Nanobody recognition of a RelE/ParE family toxin

The target is a type II toxin-antitoxin system RelE/ParE family toxin from Pseudomonadota.

Target sequence: MTLEPVSGAAKRAFDKLPKDAKEDFAKALQDVMNGRTPSMDFNPLNDLGKGIKGVIELKINGSPAYRTVYVAKFNNKVYLLHAFTKTTNGVDKQAMSVVVKRYKEIPK

Starting nanobody, numbered sequentially along the chain: QVQLVESGGGLVRTGGSLRLSCAASGSLSSDHVMKWYRQAPGLQREWIATINPKGTVNYASSVEGRFTGSRENEETVYLYLNNLEPEDTAVYYCEVVDFEESKQYWGQGTQVTVSS

The predicted pose of the binder on its target:
């Protein structure tokens, strides 16, 4: 599989992360591109709306915490949807709204 | 529906060892992964290890070298806790992630207590 940001906005969101976070996420995304399990913590994202499945959130915990969101089930590609600094302890509704929007932008 | 049962927790002294087990039952995809977490009192849940279908394990840096994960089969994994310290005291949880359904399932946890 190859890695592709779904849009320029998705790429910019990832590029805003600190260098160390980007390096850790890049290593985990490389595992996914090679059909392996990510070498960091991750969760599937549920409850994103009808027909939205296979969305994975990679997790860097700490203060601050970071997230990168991808889907790897279309066109033999890993689509990067979003990346952000986690500022809340619960569901980040704004970030999830972005994920849902960009999921719909994936070419099919 | 998937059910997870952790076992093997208990009280041990500093420097001791334990083996935790997690058994999954129900309908799971063949590509599911099984994960270990722990939660100490007053702290957020901490990821420890991910065990893929082939038995390859990724570890958090905080436990690498002391804890060893293994997979017996598609439904059962272990976590070997070695050289335990009081800060390893926590409830240890198993999680299963089903990629096809974008679902995760949690066990109820098993308590590990390390006395000085």
């Amino acid at each position: 599989m190859t890695l592709e940001p779904v849009s320029g906005a998705a790429k910019r969101a990832f590029d805003k992360l600190p260098k160390d976070a980007k390096e850790d996420f890049a290593k985990a995304l490389q595992d996914v591109m090679n059909g392996r399990t990510p070498s960091m913590d991750f969760n599937p994202l549920n409850d994103l709306g009808k027909g939205i499945k296979g969305v994975i959130e990679l997790k860097i915990n700490g203060s601050p915490a970071y997230r990168t969101v991808y889907v790897a089930k279309f066109n033999n590609k890993v689509y990067l949807l979003h990346a952000f600094t986690k500022t809340t302890n619960g569901v980040d509704k704004q970030a999830m709204s972005v994920v849902v929007k960009r999921y719909k932008e994936i070419p099919k | 529906q998937v059910q997870l049962v952790e076992s093997g927790g208990g009280l041990v002294r500093t420097g001791g060892s334990l083996r935790l087990s997690c058994a999954a039952s129900g309908s799971l995809s063949s590509d599911h992964v099984m994960k270990w977490y722990r939660q100490a009192p007053g702290l957020q849940r901490e990821w420890i290890a991910t065990i893929n279908p082939k038995g390859t394990v990724n570890y958090a840096s905080s436990v690498e070298g002391r804890f060893t994960g293994s997979r017996e089969n598609e439904e059962t994994v272990y976590l070997y806790l070695n050289n335990l310290e009081p800060e390893d005291t926590a409830v240890y949880y198993c999680e299963v992630v089903d990629f096809e359904e974008s679902k995760q399932y949690w066990g109820q946890g098993t308590q590990v207590t390390v006395s000085s």

All structures and outcomes here are computed rather than measured, and real binding may differ.

1. The first candidate combines V33P in CDR1 with Q104N in CDR3. Val33 grazes target Thr37 and Phe42, while Gln104 rests on target Pro44. With these mutations, the starting design is predicted to be outperformed as a binder, and both are kept. Pro33 sits firmly against Thr37 and Phe42, Asn104 retains the Pro44 contact, and binder Val97 now reaches Phe42. Closer packing probably helps, though neither mutation can be credited alone.

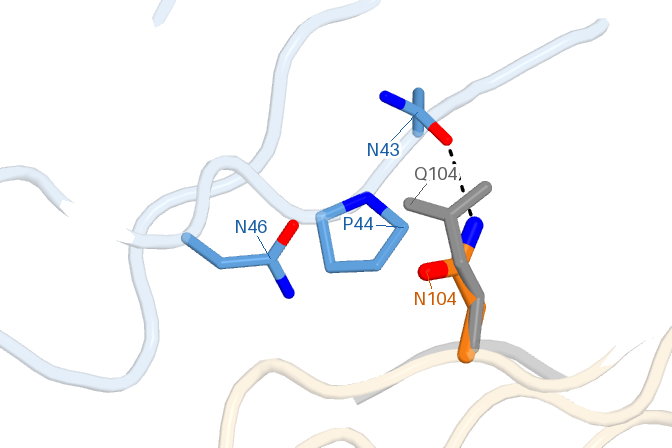
Q104N beside target Asn43, Pro44 and Asn46, with the old side chain gray, the new one orange and target residues blue. Here and below, any dashes link polar atoms that lie close in one sampled model; the text goes by what most predictions agree on, which may be fewer bonds.

2. T50D in CDR2 comes with K103T in CDR3. Thr50 lies against target Phe42, and Lys103 skims target Pro44 and Asn46. Assuming the binder acquires both, the complex is expected to be far less stable. No reliable binding arrangement emerges, but one plausible cause is the cost of stripping water from a carboxylate beside an aromatic ring.

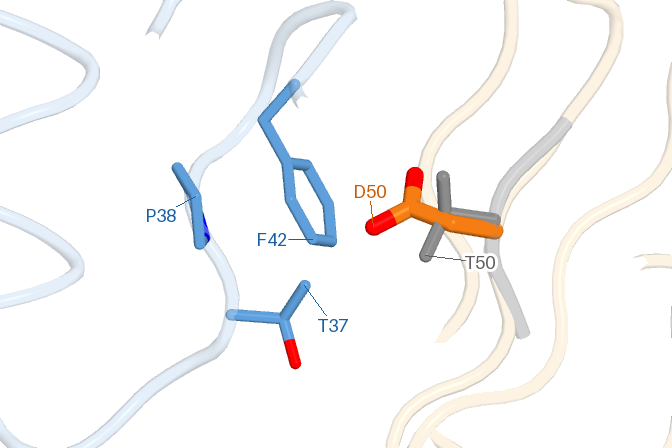
T50D with target Thr37, Pro38 and Phe42.

3. F99L changes a CDR3 residue that contacts target Phe42 and Ile56. Modeling suggests that the binder gains affinity, and the mutation joins the running best. Leu99 keeps only the Ile56 contact, while binder Thr50 now also meets target Thr37. Leucine preserves hydrophobic character with less bulk, which may let the surrounding surfaces fit better.

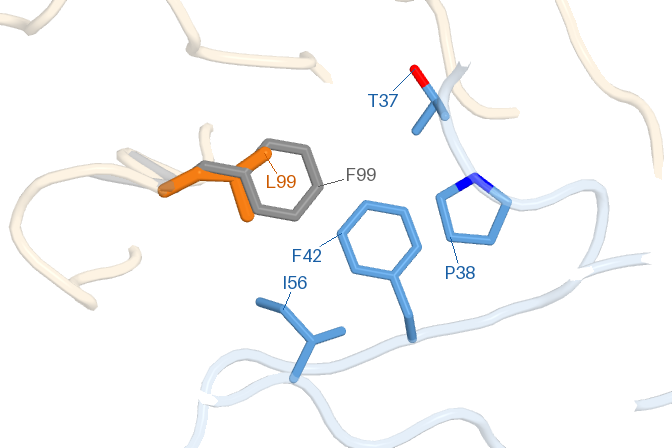
F99L with target Thr37, Pro38, Phe42 and Ile56.

4. T50M and K103M replace the threonine lying against target Thr37 and Phe42 and the lysine brushing target Pro44. Incorporating them is predicted to reduce affinity sharply. Met50 keeps both partners and some contacts form elsewhere, but binder Tyr37 loses its packing against target Asp41, and binder Asn58 its hydrogen bond to the target's Pro38 backbone. The longer side chain at 50 may crowd the site, although its effect is not isolated.

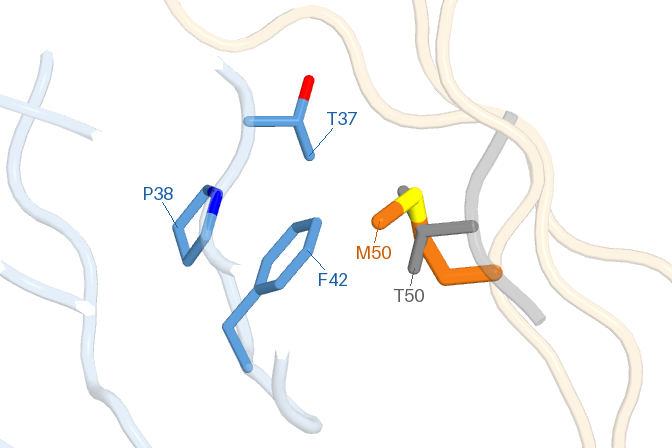
T50M with target Thr37, Pro38 and Phe42.

5. N52S in CDR2 accompanies S102K in CDR3. Asn52 just reaches target Thr37, whereas Ser102 hydrogen-bonds to the backbone of target Gly54. Under these mutations, the modeled interface becomes much weaker. Ser52 remains marginal. Lys102 lies along target Lys53 and Gly54 without the hydrogen bond, and binder Thr50 and Val97 slip off target Phe42. Trading a small hydroxyl group for a long cation beside another lysine is the likelier problem.

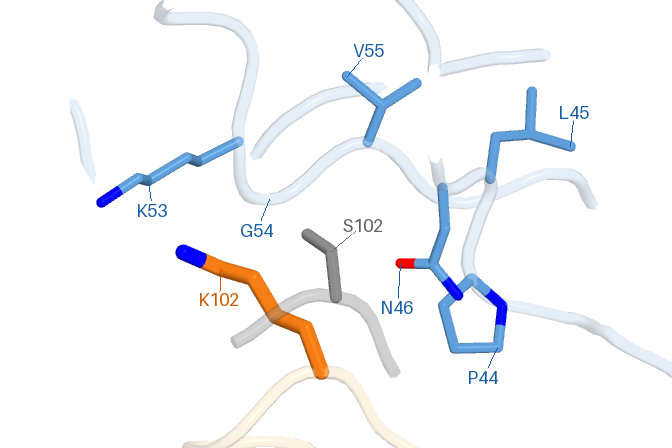
S102K with target Pro44, Leu45, Lys53 and Gly54.

6. V97T and N104Q both lie in CDR3, where Val97 covers target Phe42 and Pro44 and Asn104 also meets Pro44. If they go ahead, the running best is expected to remain much the better binder. Thr97 loses Phe42, Gln104 adds a hydrogen bond to target Asn43, and the salt bridge between binder Lys35 and target Asp41 disappears. Threonine resembles valine in shape, but its hydroxyl may suit this nonpolar patch poorly; the longer glutamine could also contribute.

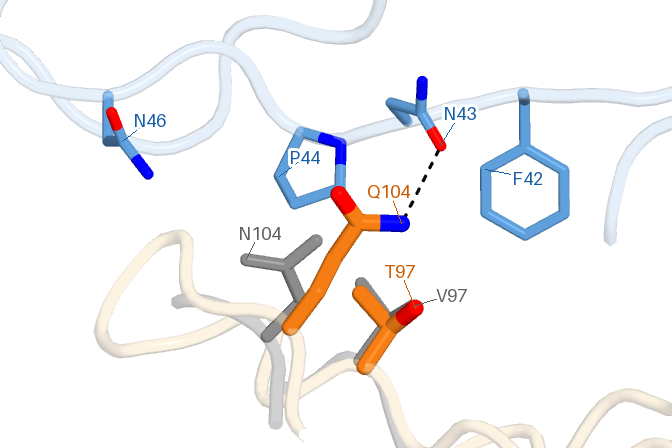
N104Q and V97T with target Phe42, Asn43, Pro44 and Asn46.

7. P33V is paired with N52Y. Pro33 sits against target Thr37 and Phe42, and Asn52 lightly touches that same threonine. Assuming the binder acquires the pair, the complex is predicted to be much less stable. The binder cannot be placed with confidence, so contacts offer no explanation. Losing the proline's fit and adding a bulky ring nearby could each be costly.

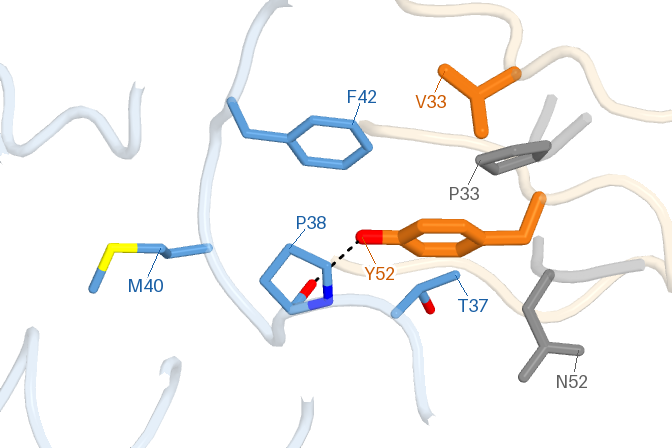
N52Y and P33V with target Thr37, Pro38, Met40 and Phe42.

8. K35W in CDR1 joins E101Q and N104M in CDR3. Lys35 forms a salt bridge with target Asp41 and engages target Phe42 through packing and a hydrogen bond to its backbone. Glu101 pairs with target Lys53, and Asn104 rests on target Pro44. Modeling suggests that the binder loses a great deal of affinity. The resulting geometry is uncertain, but removing the charges behind both salt bridges is a likely cause.

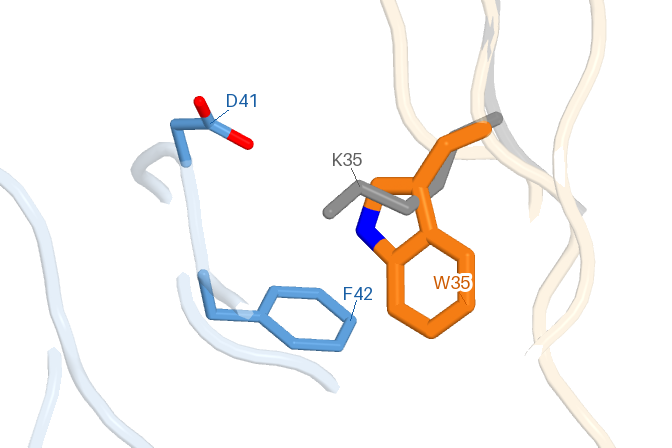
K35W laid onto the earlier design's pose, with target Asp41 and Phe42.

9. This candidate carries L28I in CDR1, N52S and K103I. Leu28 has no lasting target contact, while Asn52 and Lys103 graze target Thr37 and Pro44, respectively. Incorporating the three is expected to boost affinity, and all are carried forward. The new side chains remain peripheral, but binder Leu99 gains target Phe42, binder Ser102 gains target Pro44, and the backbones of binder Glu100 and target Gly54 form a hydrogen bond. Better seating of CDR3 may outweigh contacts lost by binder Tyr37, Thr50 and Asn58; no single mutation can claim the gain.

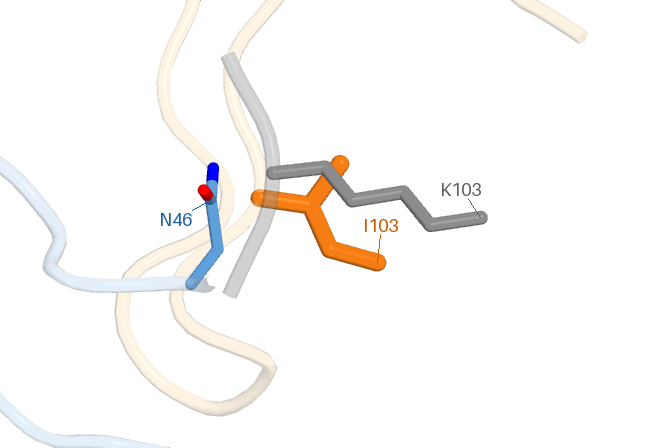
K103I with target Asn46.

10. S29P alters a CDR1 serine with no persistent target contact. Under this mutation, the computed interface becomes neither appreciably stronger nor weaker, and the running best stands. Pro29 also finds no partner, which probably explains the tolerance, although binder Ser102 picks up target Val55.

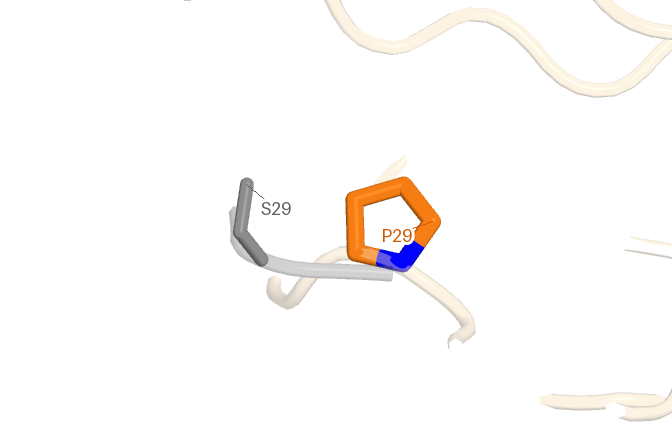
S29P, with no target residue close enough to draw.

11. S52V comes with N104F. Ser52 skims target Thr37, while Asn104 rests on target Pro44 and now hydrogen-bonds to target Asn46. If both go ahead, the running best is predicted to bind far better than the candidate. Val52 closes on Thr37 and Phe104 keeps Pro44, but the Asn46 bond is lost, as is the backbone link from binder Glu100 to target Gly54. Added hydrophobic bulk seems a poor substitute for these directional interactions.

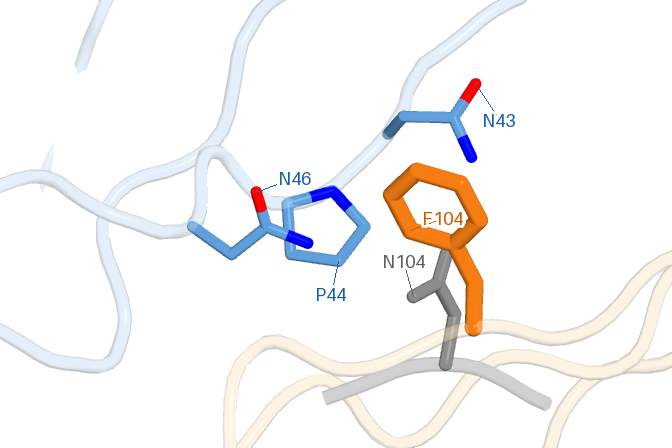
N104F with target Asn43, Pro44 and Asn46.

12. E100D shortens the CDR3 residue whose backbone bonds to that of target Gly54. Assuming the binder acquires it, the complex is expected to be about as stable as before, so Glu100 stays. Asp100 preserves the link and adds a backbone hydrogen bond to target Lys73. Side-chain length probably matters little where the main chain makes the contact.

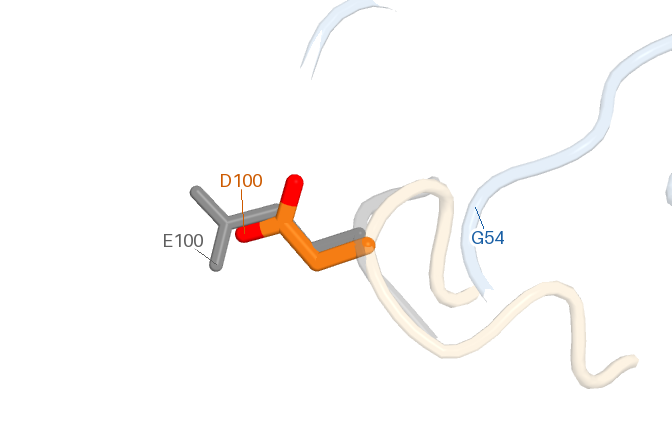
E100D with target Gly54.

13. D31S in CDR1 and T56N in CDR2 change residues without steady partners on the target. Modeling suggests that the binder roughly retains its affinity, and neither is adopted. The replacements are equally unengaged, consistent with positions outside the interface.

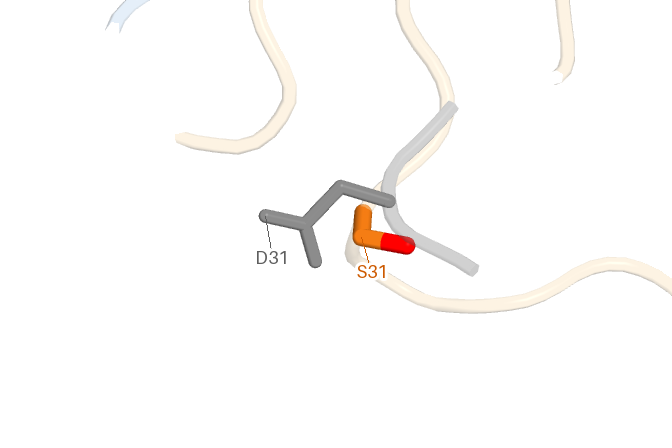
D31S, with no target residue near enough to show.

14. S29P returns alongside K54E in CDR2; neither original residue consistently touches the target. Incorporating them is predicted to leave affinity essentially unaltered, and the running best is unchanged. Pro29 and Glu54 make no steady contact either, which is presumably why even a charge reversal has little effect.

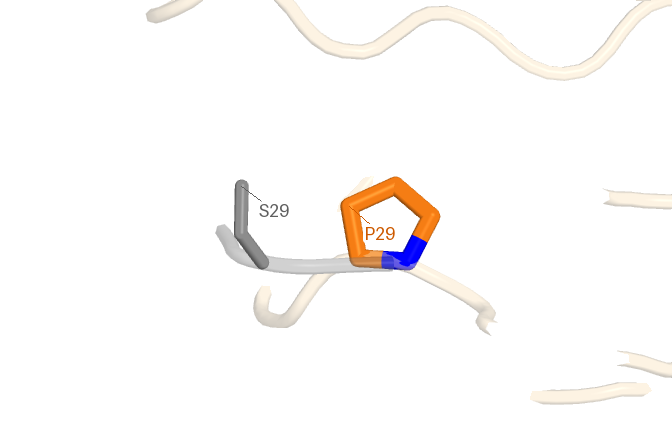
S29P, with no target residue within drawing range.

15. P33A, P53A in CDR2 and N104R come together. Pro33 contacts target Thr37 and Phe42, Pro53 brushes that threonine, and Asn104 engages target Pro44 and Asn46. Under these mutations, the predicted interface becomes far weaker. Ala33 scarcely reaches Phe42, and Ala53 loses contact. Arg104 bonds to target Asn43 instead of Asn46 and approaches target Lys59. Both reduced packing and repulsion between positive charges may contribute.

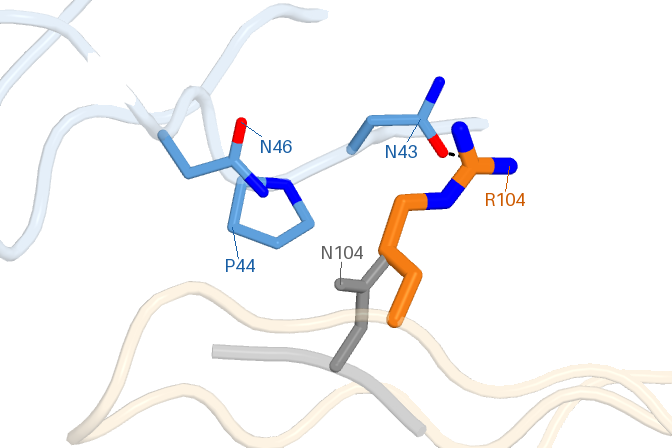
N104R with target Asn43, Pro44 and Asn46.

16. P33F alone replaces the proline against target Thr37 and Phe42. If it goes ahead, the running best is expected to remain the better binder. Phe33 keeps both partners, but despite gains elsewhere, binder Val97 leaves target Phe42, binder Ser102 leaves target Pro44, and the backbone link to target Gly54 breaks. The larger ring appears to fit at the expense of CDR3's placement.

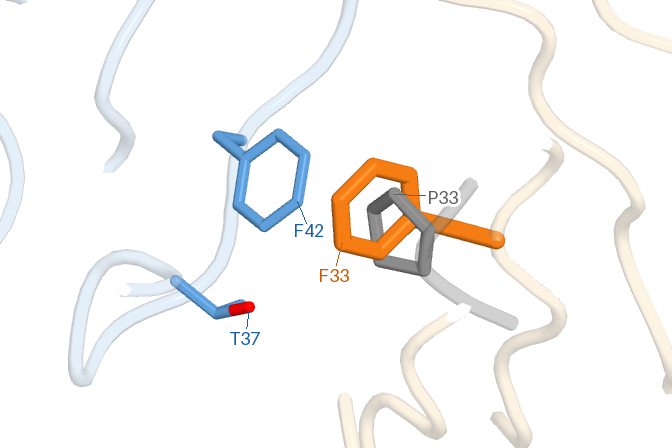
P33F with target Thr37 and Phe42.

17. P33V, I103R and N104Q change the proline on target Thr37 and Phe42, the isoleucine grazing target Pro44 and Asn46, and the asparagine engaging that latter pair. Modeling suggests that the binder loses affinity. Val33 keeps only Phe42, Arg103 remains marginal, and Gln104 bonds to target Asn43 in place of Asn46. Binder Val97 and Leu99 both lose hydrophobic contacts, a plausible cause that cannot be assigned to one mutation.

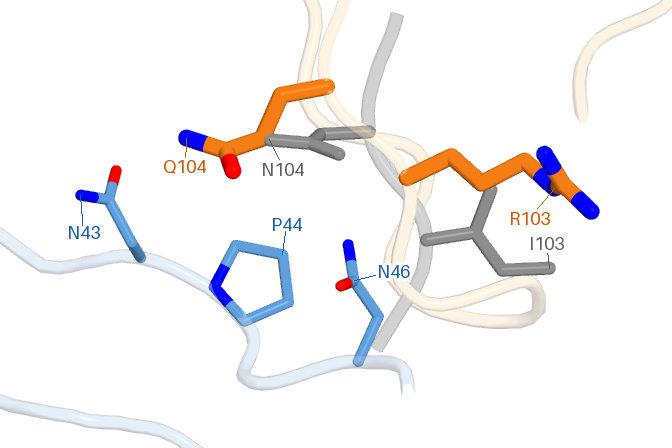
N104Q and I103R with target Asn43, Pro44 and Asn46.

The best design overall is candidate 9, which carries L28I, V33P, N52S, F99L, K103I and Q104N and is predicted to bind far better than the starting nanobody.

Final sequence: QVQLVESGGGLVRTGGSLRLSCAASGSISSDHPMKWYRQAPGLQREWIATISPKGTVNYASSVEGRFTGSRENEETVYLYLNNLEPEDTAVYYCEVVDLEESINYWGQGTQVTVSS

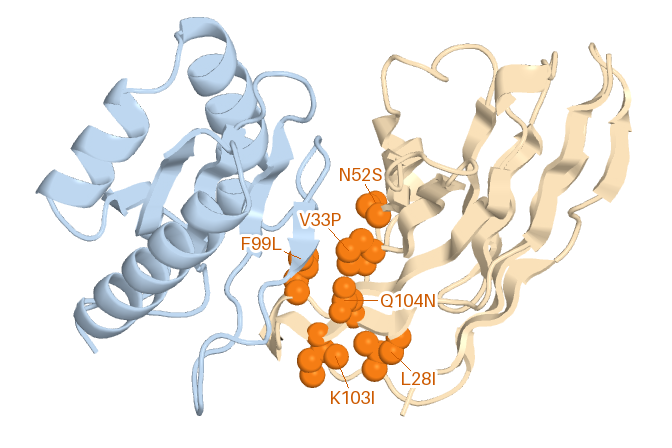
The whole final complex, with the target pale blue, the binder pale orange and side chains that differ from the start as orange spheres.

The predictions favor compact side chains around target Phe42, Pro44 and Ile56, supplied by binder Pro33, Thr50, Val97 and Leu99. Single mutations show that proline at 33 and leucine at 99 are each preferred to phenylalanine. Binder Tyr37, Trp47 and Asn58 cover target Ser39 to Asp41, but were never varied.

Around this core, the favored design pairs binder Lys35 with target Asp41 and binder Glu101 with target Lys53. It holds the target's Gly54 backbone through the main chain at binder position 100 and the small, polar Ser102, and offers a short amide at 104 to target Pro44 and Asn46. The mutations tried at binder positions 29, 31, 54, 56 and 100 make little difference.

The predictions discourage removing the salt bridges, adding charge or length at binder positions 50 and 102, polarity at 97, or bulk at 104, although these lessons rest on combined mutations. They favor a close fit that keeps CDR3 seated over larger side chains that add local contacts.